User: Which surface of the target, a PIN domain-containing protein from Bacteroidota, does this nanobody cover?

Target: MAFKVFCDANFLLDLTLKRAAFSDVSIVMQAAINRDIEACTTPAILHIASYFLAKAHNSATAKAIIRALLNDVTIIDCSHATAVVAVNSAITDVEDALQYYSALAHNVDYFISGDAGLKKVALPQLPVLTAKALLPLLP

Starting nanobody: QVQLQESGGGLVQPGGSLRLSCAASGDISRLAFMGWYRQSPGKQRELVATITVDGIPYHVYSVKGRFTISRENAKNAWYLQMNSLKPEDTGVYYCHAYQLFGPDSWGQGTQVTVSS

Predicted structure:
């Protein structure tokens, strides 16, 4: 059974800007390209990533990179009901809460983030892992 | 892997023109954009122009209106038409391709010299 992972903004920026974790995140994305796993993110995360890409490059180049990314990363939404649950959760950062609960509502198996605070409050059914920690779990 | 081969550099007088060509081979299916950088003597490599796979160009301010990047899908090639050349355009010009899931690809460089 192919499992589903959520990619946070740092994951996408490590990949697209070739930052220090590039080798780890590219291995995860190769699994998604091969359809061995499903990778997803939210419009809010894509918005954050596109902002930094446009600053590093330009708007047209940022858009081209995002277009390439969307061949292999799907977008999940955040319903009103999910947002209400998220803001009433134990996660104090509203942005983290919205992303985490959106992932939970879409049956994501692993939330990829280096945020230690989010990891500490994560639910058992949606653990928070770094890309590096995820590598041994890939099919 | 994507391999890049430049051509078209040379010596030209101020006000003259050159057309640089870049041919790409290998697995080009994952390219998002390509372009040209240059390195002037004693300076770091700098962006000149980019073009997306669907043909949207971008030119840095110092060359806008004088240089035109273009792409030819059928030949997996892109070009830099350089008009109204100035001595400050002198440098080694590198073609560049961005791929999402691997390192960027670079050509070996072609010398452009603008002098009277």
């Amino acid at each position: 059974m192919a499992f589903k992972v959520f990619c946070d903004a740092n994951f996408l920026l490590d990949l697209t800007l070739k930052r220090a974790a590039f080798s780890d995140v590219s291995i995860v994305m190769q699994a998604a390209i091969n359809r061995d796993i499903e990778a997803c993110t939210t419009p809010a995360i894509l918005h954050i990533a596109s902002y930094f890409l446009a600053k590093a490059h330009n708007s047209a180049t940022a858009k081209a990179i995002i277009r390439a990314l969307l061949n292999d990363v799907t977008i999940i939404d955040c319903s009103h009901a999910t947002a209400v649950v998220a803001v009433n959760s134990a996660i104090t950062d509203v942005e983290d809460a919205l992303q985490y609960y959106s992932a939970l509502a879409h049956n994501v198996d692993y939330f990829i983030s280096g945020d230690a605070g989010l990891k500490k409050v994560a639910l058992p059914q949606l653990p928070v892992l770094t890309a590096k920690a995820l590598l041994p779990l890939l099919p | 892997q994507v391999q890049l081969q430049e051509s078209g550099g040379g010596l030209v007088q101020p006000g003259g023109s050159l057309r640089l060509s870049c041919a790409a081979s290998g697995d080009i299916s994952r390219l998002a954009f390509m372009g040209w950088y240059r390195q002037s003597p004693g300076k770091q490599r700098e962006l000149v122009a980019t073009i997306t796979v669907d043909g949207i160009p971008y030119h840095v301010y110092s060359v806008k209106g004088r240089f035109t990047i273009s792409r030819e899908n059928a030949k997996n090639a892109w070009y830099l038409q350089m008009n109204s050349l100035k001595p400050e355009d002198t440098g080694v010009y590198y073609c560049h391709a961005y791929q999402l899931f691997g390192p960027d690809s670079w050509g070996q460089g072609t010398q452009v010299t603008v002098s009277s």

Expert: It covers a mostly helical patch. The target's L15, M29, I33, A64, I65, A68 and L69 supply nonpolar surface, alongside polar or charged groups such as T16, K18, N58, R67 and D72. All three CDR loops take part, and numbering runs sequentially along each chain rather than by an antibody scheme. The structures and binding outcomes here are all computational predictions, not confirmed by measurement. The starting nanobody is the current lead until a design beats it.

User: What does R30T in the binder's CDR1 do?

Expert: It is strongly disfavored by the calculation. R30 lies against the target's I33 and forms a salt bridge with its D72. Threonine is short and uncharged, so it probably cannot replace either interaction, though this design gives no reliable pose to inspect.

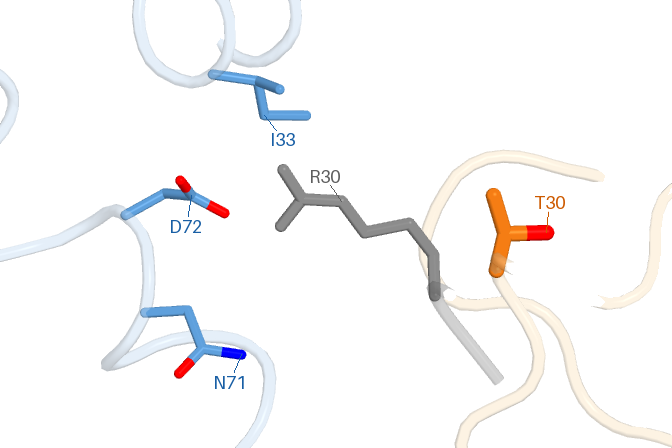
R30T near the target's I33, N71 and D72, with the old side chain gray, the new one orange and target residues blue. The close-ups each come from a single predicted structure, whose polar contacts are dashed; the discussion ignores those that don't recur across predictions.

User: And T52Y in CDR2?

Expert: That design comes out far behind in the prediction. T52 rests on the target's A64, and with tyrosine the complex cannot be modelled with confidence. A large ring may simply not fit where a small side chain sits close to the helix.

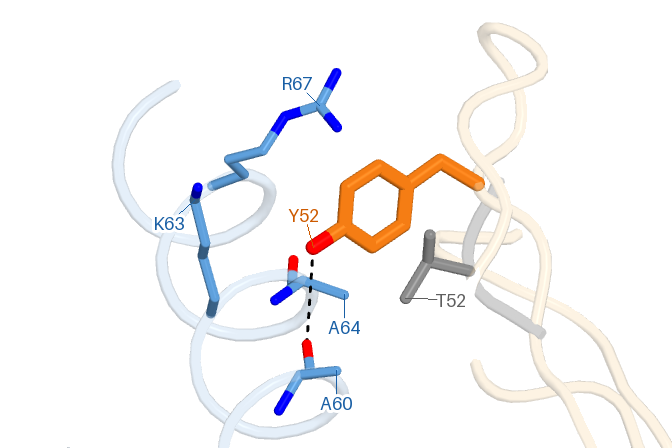
T52Y beside the target's A60, K63, A64 and R67.

User: How does F33M in CDR1 fare?

Expert: It is predicted to impair binding severely. The F33 ring packs against the target's T61 and I65. Methionine is also hydrophobic, but its flexible chain presumably makes a poor substitute for a flat, rigid face. No dependable pose emerges.

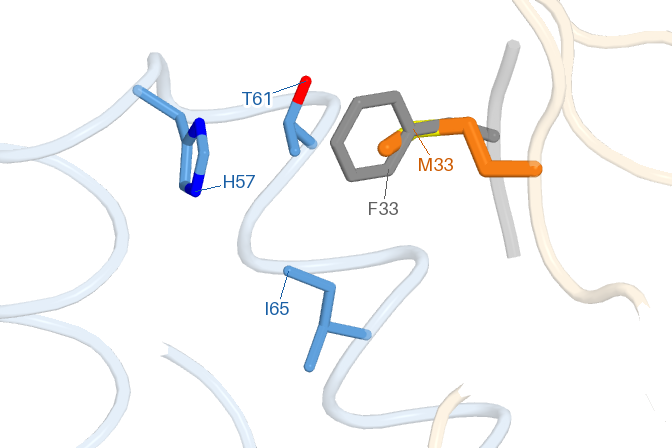
F33M with the target's H57, T61 and I65.

User: What about Y98S in CDR3?

Expert: It is expected to reduce affinity sharply. Y98 hydrogen-bonds to the backbone of the target's T16 and packs against K18 and I65. Serine keeps a hydroxyl, but likely holds it too far from that backbone and has no ring to pack. The binder's placement becomes uncertain.

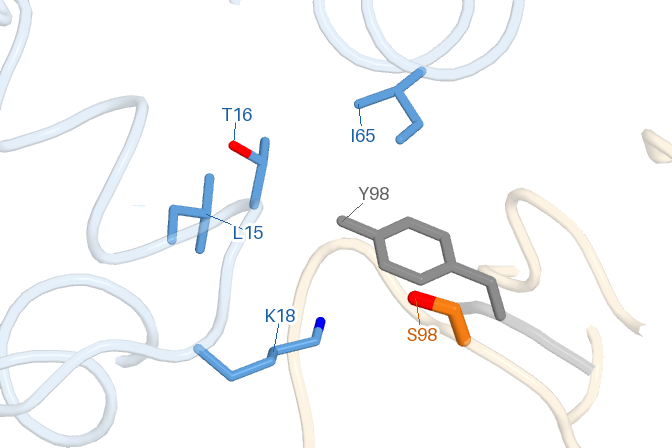
Y98S among the target's L15, T16, K18 and I65.

User: Back in CDR2, what happens with T52S?

Expert: It comes out behind in the prediction, though by less than T52Y. Serine lacks threonine's methyl group, which may be what meets the target's A64, but the pose is too uncertain to tell. With larger and smaller replacements both losing, the position seems to call for a close fit.

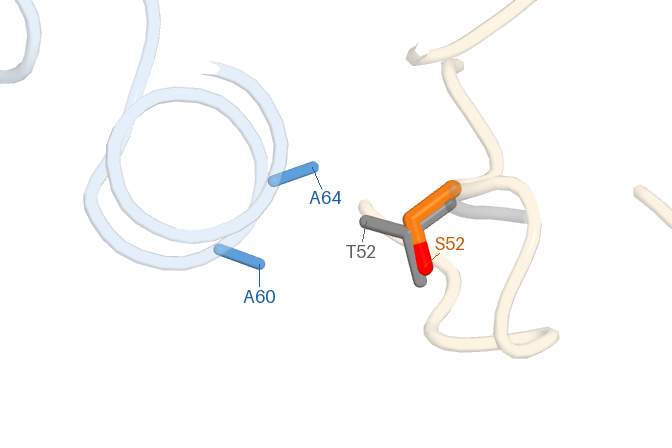
T52S next to the target's A60 and A64.

User: What is the result for A32G in CDR1?

Expert: The calculation disfavors it heavily. A32 touches the target's I65 through its methyl group. Glycine removes that group and loosens the backbone, and either effect could explain why no trustworthy pose is found.

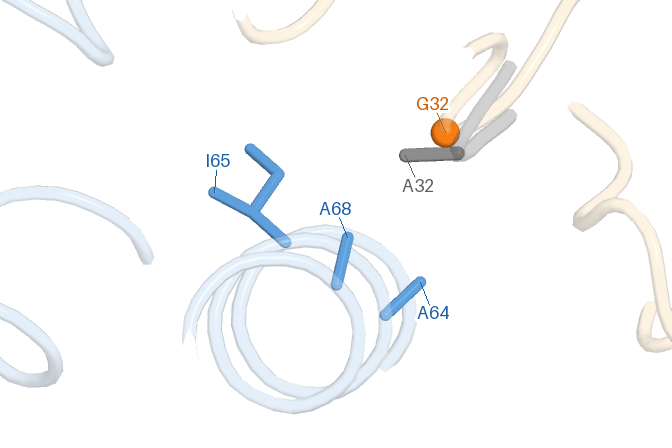
A32G facing the target's A64, I65 and A68.

User: How does Y98E compare with the current lead?

Expert: It falls far behind in the prediction. Glutamate might in principle pair with the target's K18, but no credible pose supports that. It gives up the ring and would bring a charge near the target's nonpolar I65, probably a poor exchange.

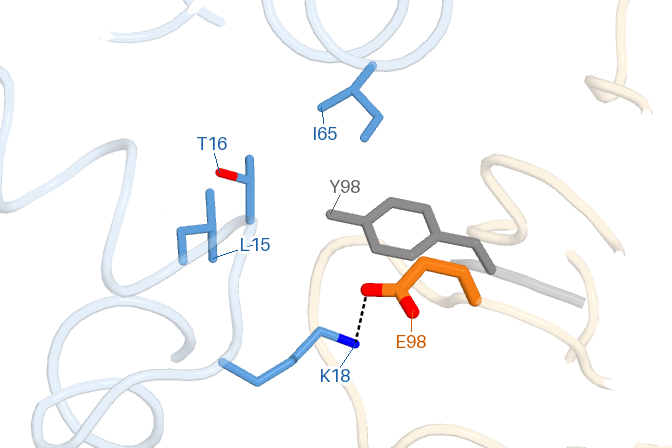
Y98E with the target's L15, T16, K18 and I65.

User: And Y98N at the same position?

Expert: This mutation is predicted to impair binding greatly, and it leaves the pose unresolved. Asparagine can form hydrogen bonds, but it is probably too short and polar to span the target's T16 backbone, K18 and I65 as tyrosine does.

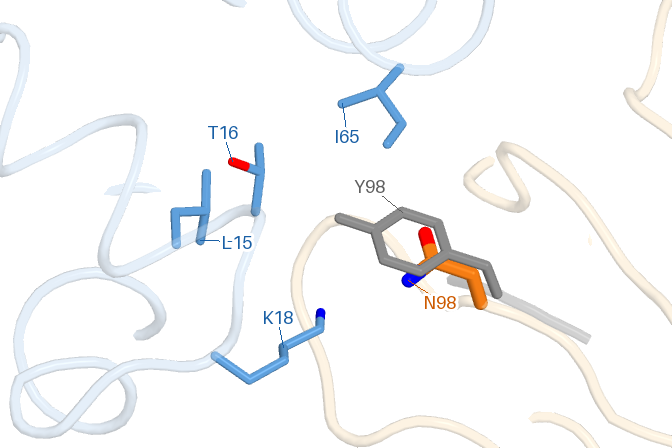
Y98N surrounded by the target's L15, T16, K18 and I65.

User: What does A32I do?

Expert: It is favored by the calculation and becomes the current lead. Alanine reaches only the target's I65, whereas isoleucine packs on A64, I65 and A68. The small alanines on that helix plausibly leave room for a branched hydrophobic side chain to settle in. The salt bridge between the binder's R30 and the target's D72 disappears, so this design comes out ahead even without it.

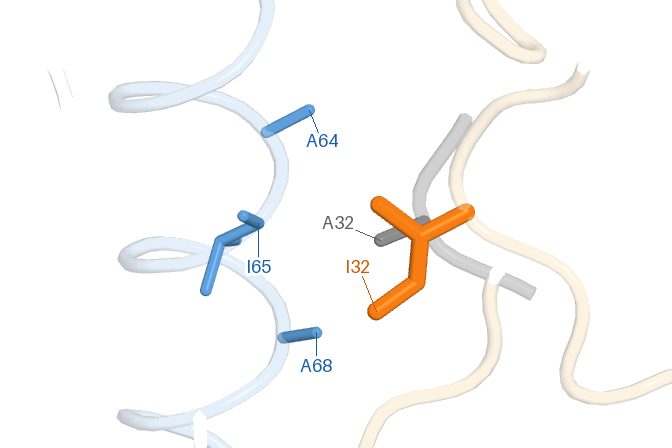
A32I against the target's A64, I65 and A68.

User: With A32I carried forward, what about Y98F?

Expert: It is expected to reduce affinity. Phenylalanine packs on the target's T16, K18 and I65, just as tyrosine does in the current lead, but the hydrogen bond to the T16 backbone is gone. Since the two residues differ only by a hydroxyl, that bond is the likely reason for the loss.

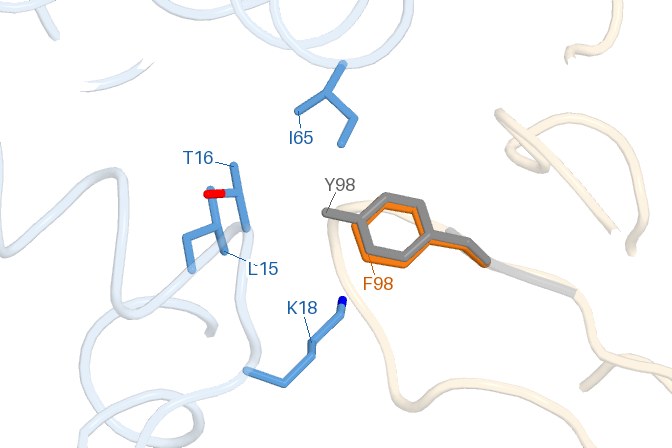
Y98F alongside the target's L15, T16, K18 and I65.

User: How does Y98L turn out?

Expert: It comes out far behind in the prediction, with no reliable pose. Leucine offers hydrophobic bulk but neither the hydroxyl for the target's T16 backbone nor a flat face for K18 and I65. Of the replacements at this position, only phenylalanine avoids a large loss, which suggests that the ring matters most and the hydroxyl adds to it.

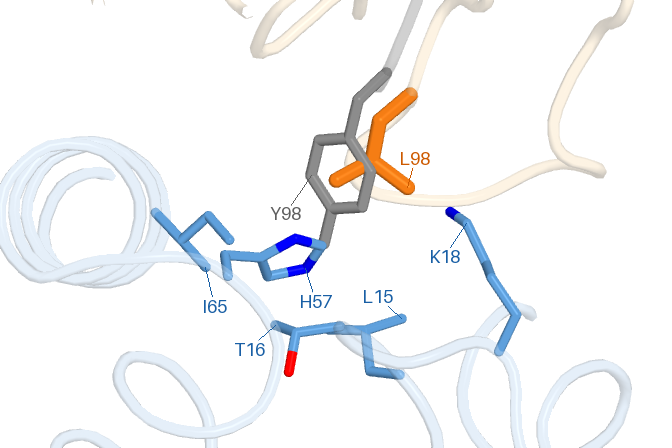
Y98L near the target's L15, T16, K18, H57 and I65.

User: What happens with I32L?

Expert: Predicted binding is essentially unchanged, so the current lead keeps I32. Leucine still meets the target's I65 and A68 but no longer touches A64. An aliphatic side chain of this size seems to serve, wherever it branches.

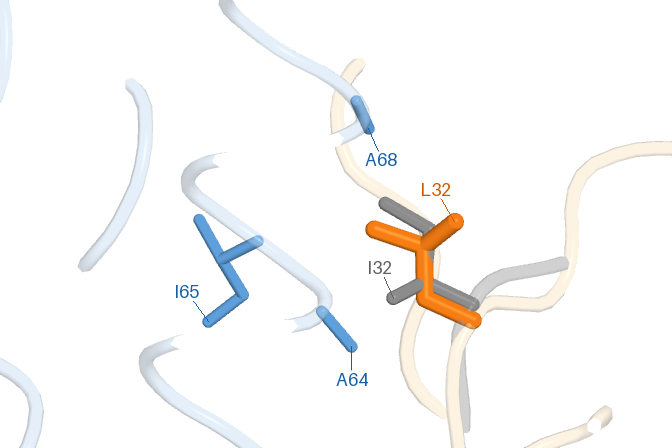
I32L beside the target's A64, I65 and A68.

User: And F101I in CDR3?

Expert: It is predicted to improve binding, and it joins A32I in the current lead. Phenylalanine contacts the target's L15, M29 and I33. Isoleucine keeps M29 and I33 and trades L15 for S26, while the binder's neighboring L100 loses its contact with the target's T16. The smaller side chain may sit more comfortably along this helix, although the contacts alone do not explain the gain.

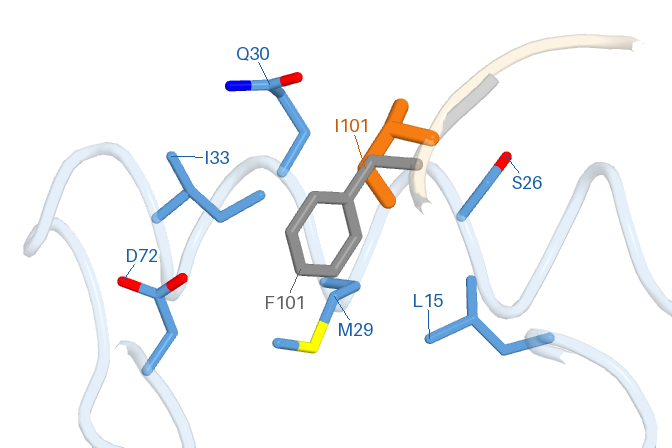
F101I with the target's L15, S26, M29, Q30, I33 and D72.

User: On that background, what does I32F do?

Expert: The calculation strongly disfavors it. Of the target's A64, I65 and A68, which isoleucine covers, phenylalanine retains only A68. The binder's I56 in CDR2 also comes away from the target's A60. The ring is probably too bulky for this spot and shifts the binder against the helix.

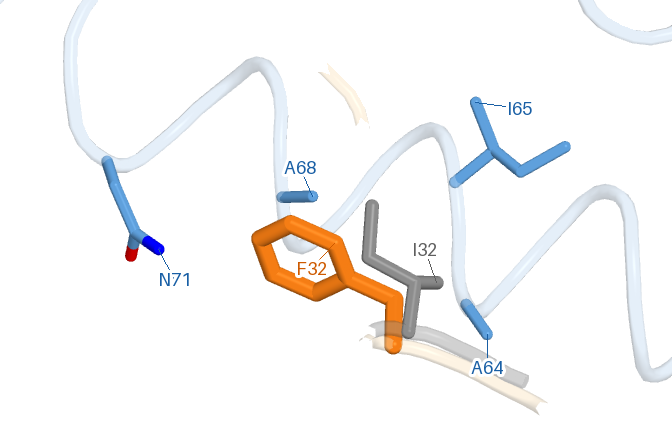
I32F by the target's A64, I65, A68 and N71.

User: How about F33Y?

Expert: It is predicted to impair binding. Tyrosine stays on the target's T61 but loses the contact that phenylalanine makes with I65. The added hydroxyl may nudge the ring out of place. Together with F33M, this points to a preference for a plain aromatic ring.

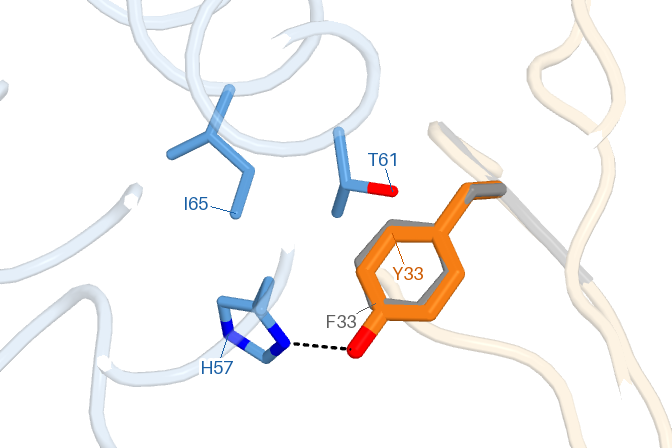
F33Y near the target's H57, T61 and I65.

User: What is the outcome for Y58L in CDR2?

Expert: That design comes out behind in the prediction. Both side chains pack on the target's N58, so the contacts offer no clear cause. Tyrosine's flat ring may suit the polar, planar amide better than leucine does.

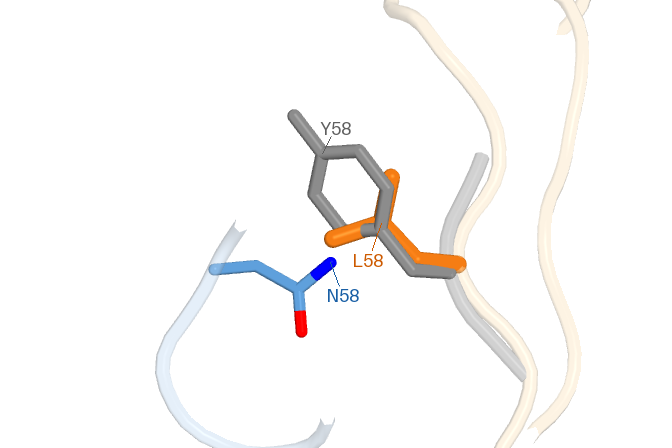
Y58L next to the target's N58.

User: What about D104L in CDR3?

Expert: It is expected to reduce affinity. Aspartate only grazes the target's K18, while leucine packs against it, so added contact does not guarantee a better design. Losing a negative charge near the lysine may cost more than the packing returns.

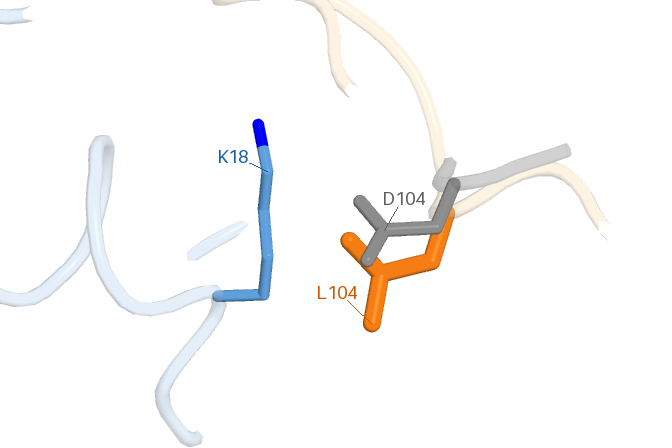
D104L beside the target's K18.

User: And G102V, in the same loop?

Expert: It is expected to enhance affinity and is carried into the current lead. Valine keeps glycine's backbone hydrogen bond to the target's K18 and makes no new contact itself. The gains appear on either side, where the binder's I101 now meets the target's Q30 and its P103 meets the target's F22. Valine may restrict the loop to a shape that presents those neighbors better.

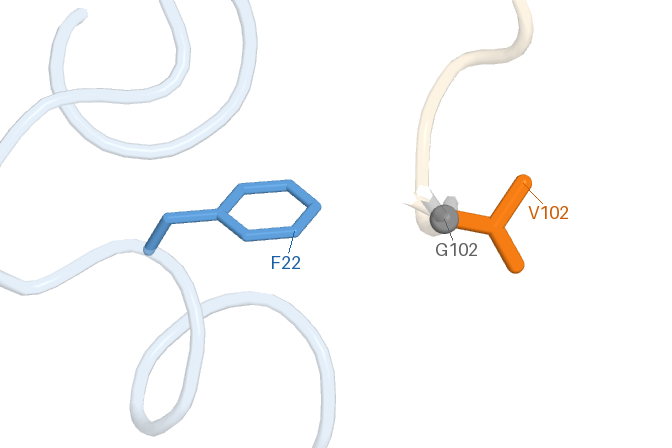
G102V with the target's F22.

User: Which design is best overall?

Expert: A32I/F101I/G102V, which comes out far ahead of the starting nanobody in the prediction and has a confidently modelled interface.

Its sequence: QVQLQESGGGLVQPGGSLRLSCAASGDISRLIFMGWYRQSPGKQRELVATITVDGIPYHVYSVKGRFTISRENAKNAWYLQMNSLKPEDTGVYYCHAYQLIVPDSWGQGTQVTVSS

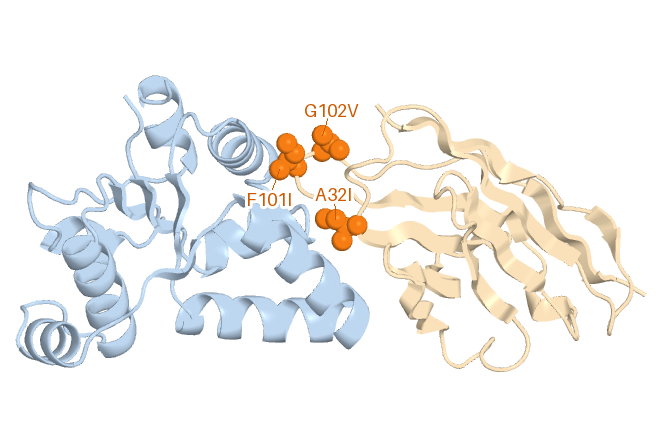
The whole final complex, with the target pale blue, the binder pale orange and the side chains that differ from the start as orange spheres.

User: What does this target want from a binder?

Expert: Along the target's helix around I65, the predictions favor closely sized hydrophobic side chains. Binder position 32 does best with isoleucine or leucine, and F33 covers the target's H57, T61 and I65. In CDR2, they favor threonine at 52 and tyrosine at 58. The binder's D54 forms a salt bridge with the target's R67 and its I56 rests on A60, though neither is varied here.

In CDR3, they favor tyrosine at 98, with a ring for the target's K18 and I65 and a hydroxyl for the T16 backbone. The backbone of binder residues 99, 100 and 102 hydrogen-bonds to the target's K18, while the binder's L100 packs on the target's L15 and L69. Isoleucine is preferred to phenylalanine at 101, and valine to glycine at 102.

The predictions argue against glycine or phenylalanine at binder position 32, methionine or tyrosine at 33, serine or tyrosine at 52, and leucine at 58 or 104. They also disfavor threonine at 30, at least in the starting design, although R30's salt bridge is absent from the best one. The most consistent warning is against removing the aromatic ring at 98.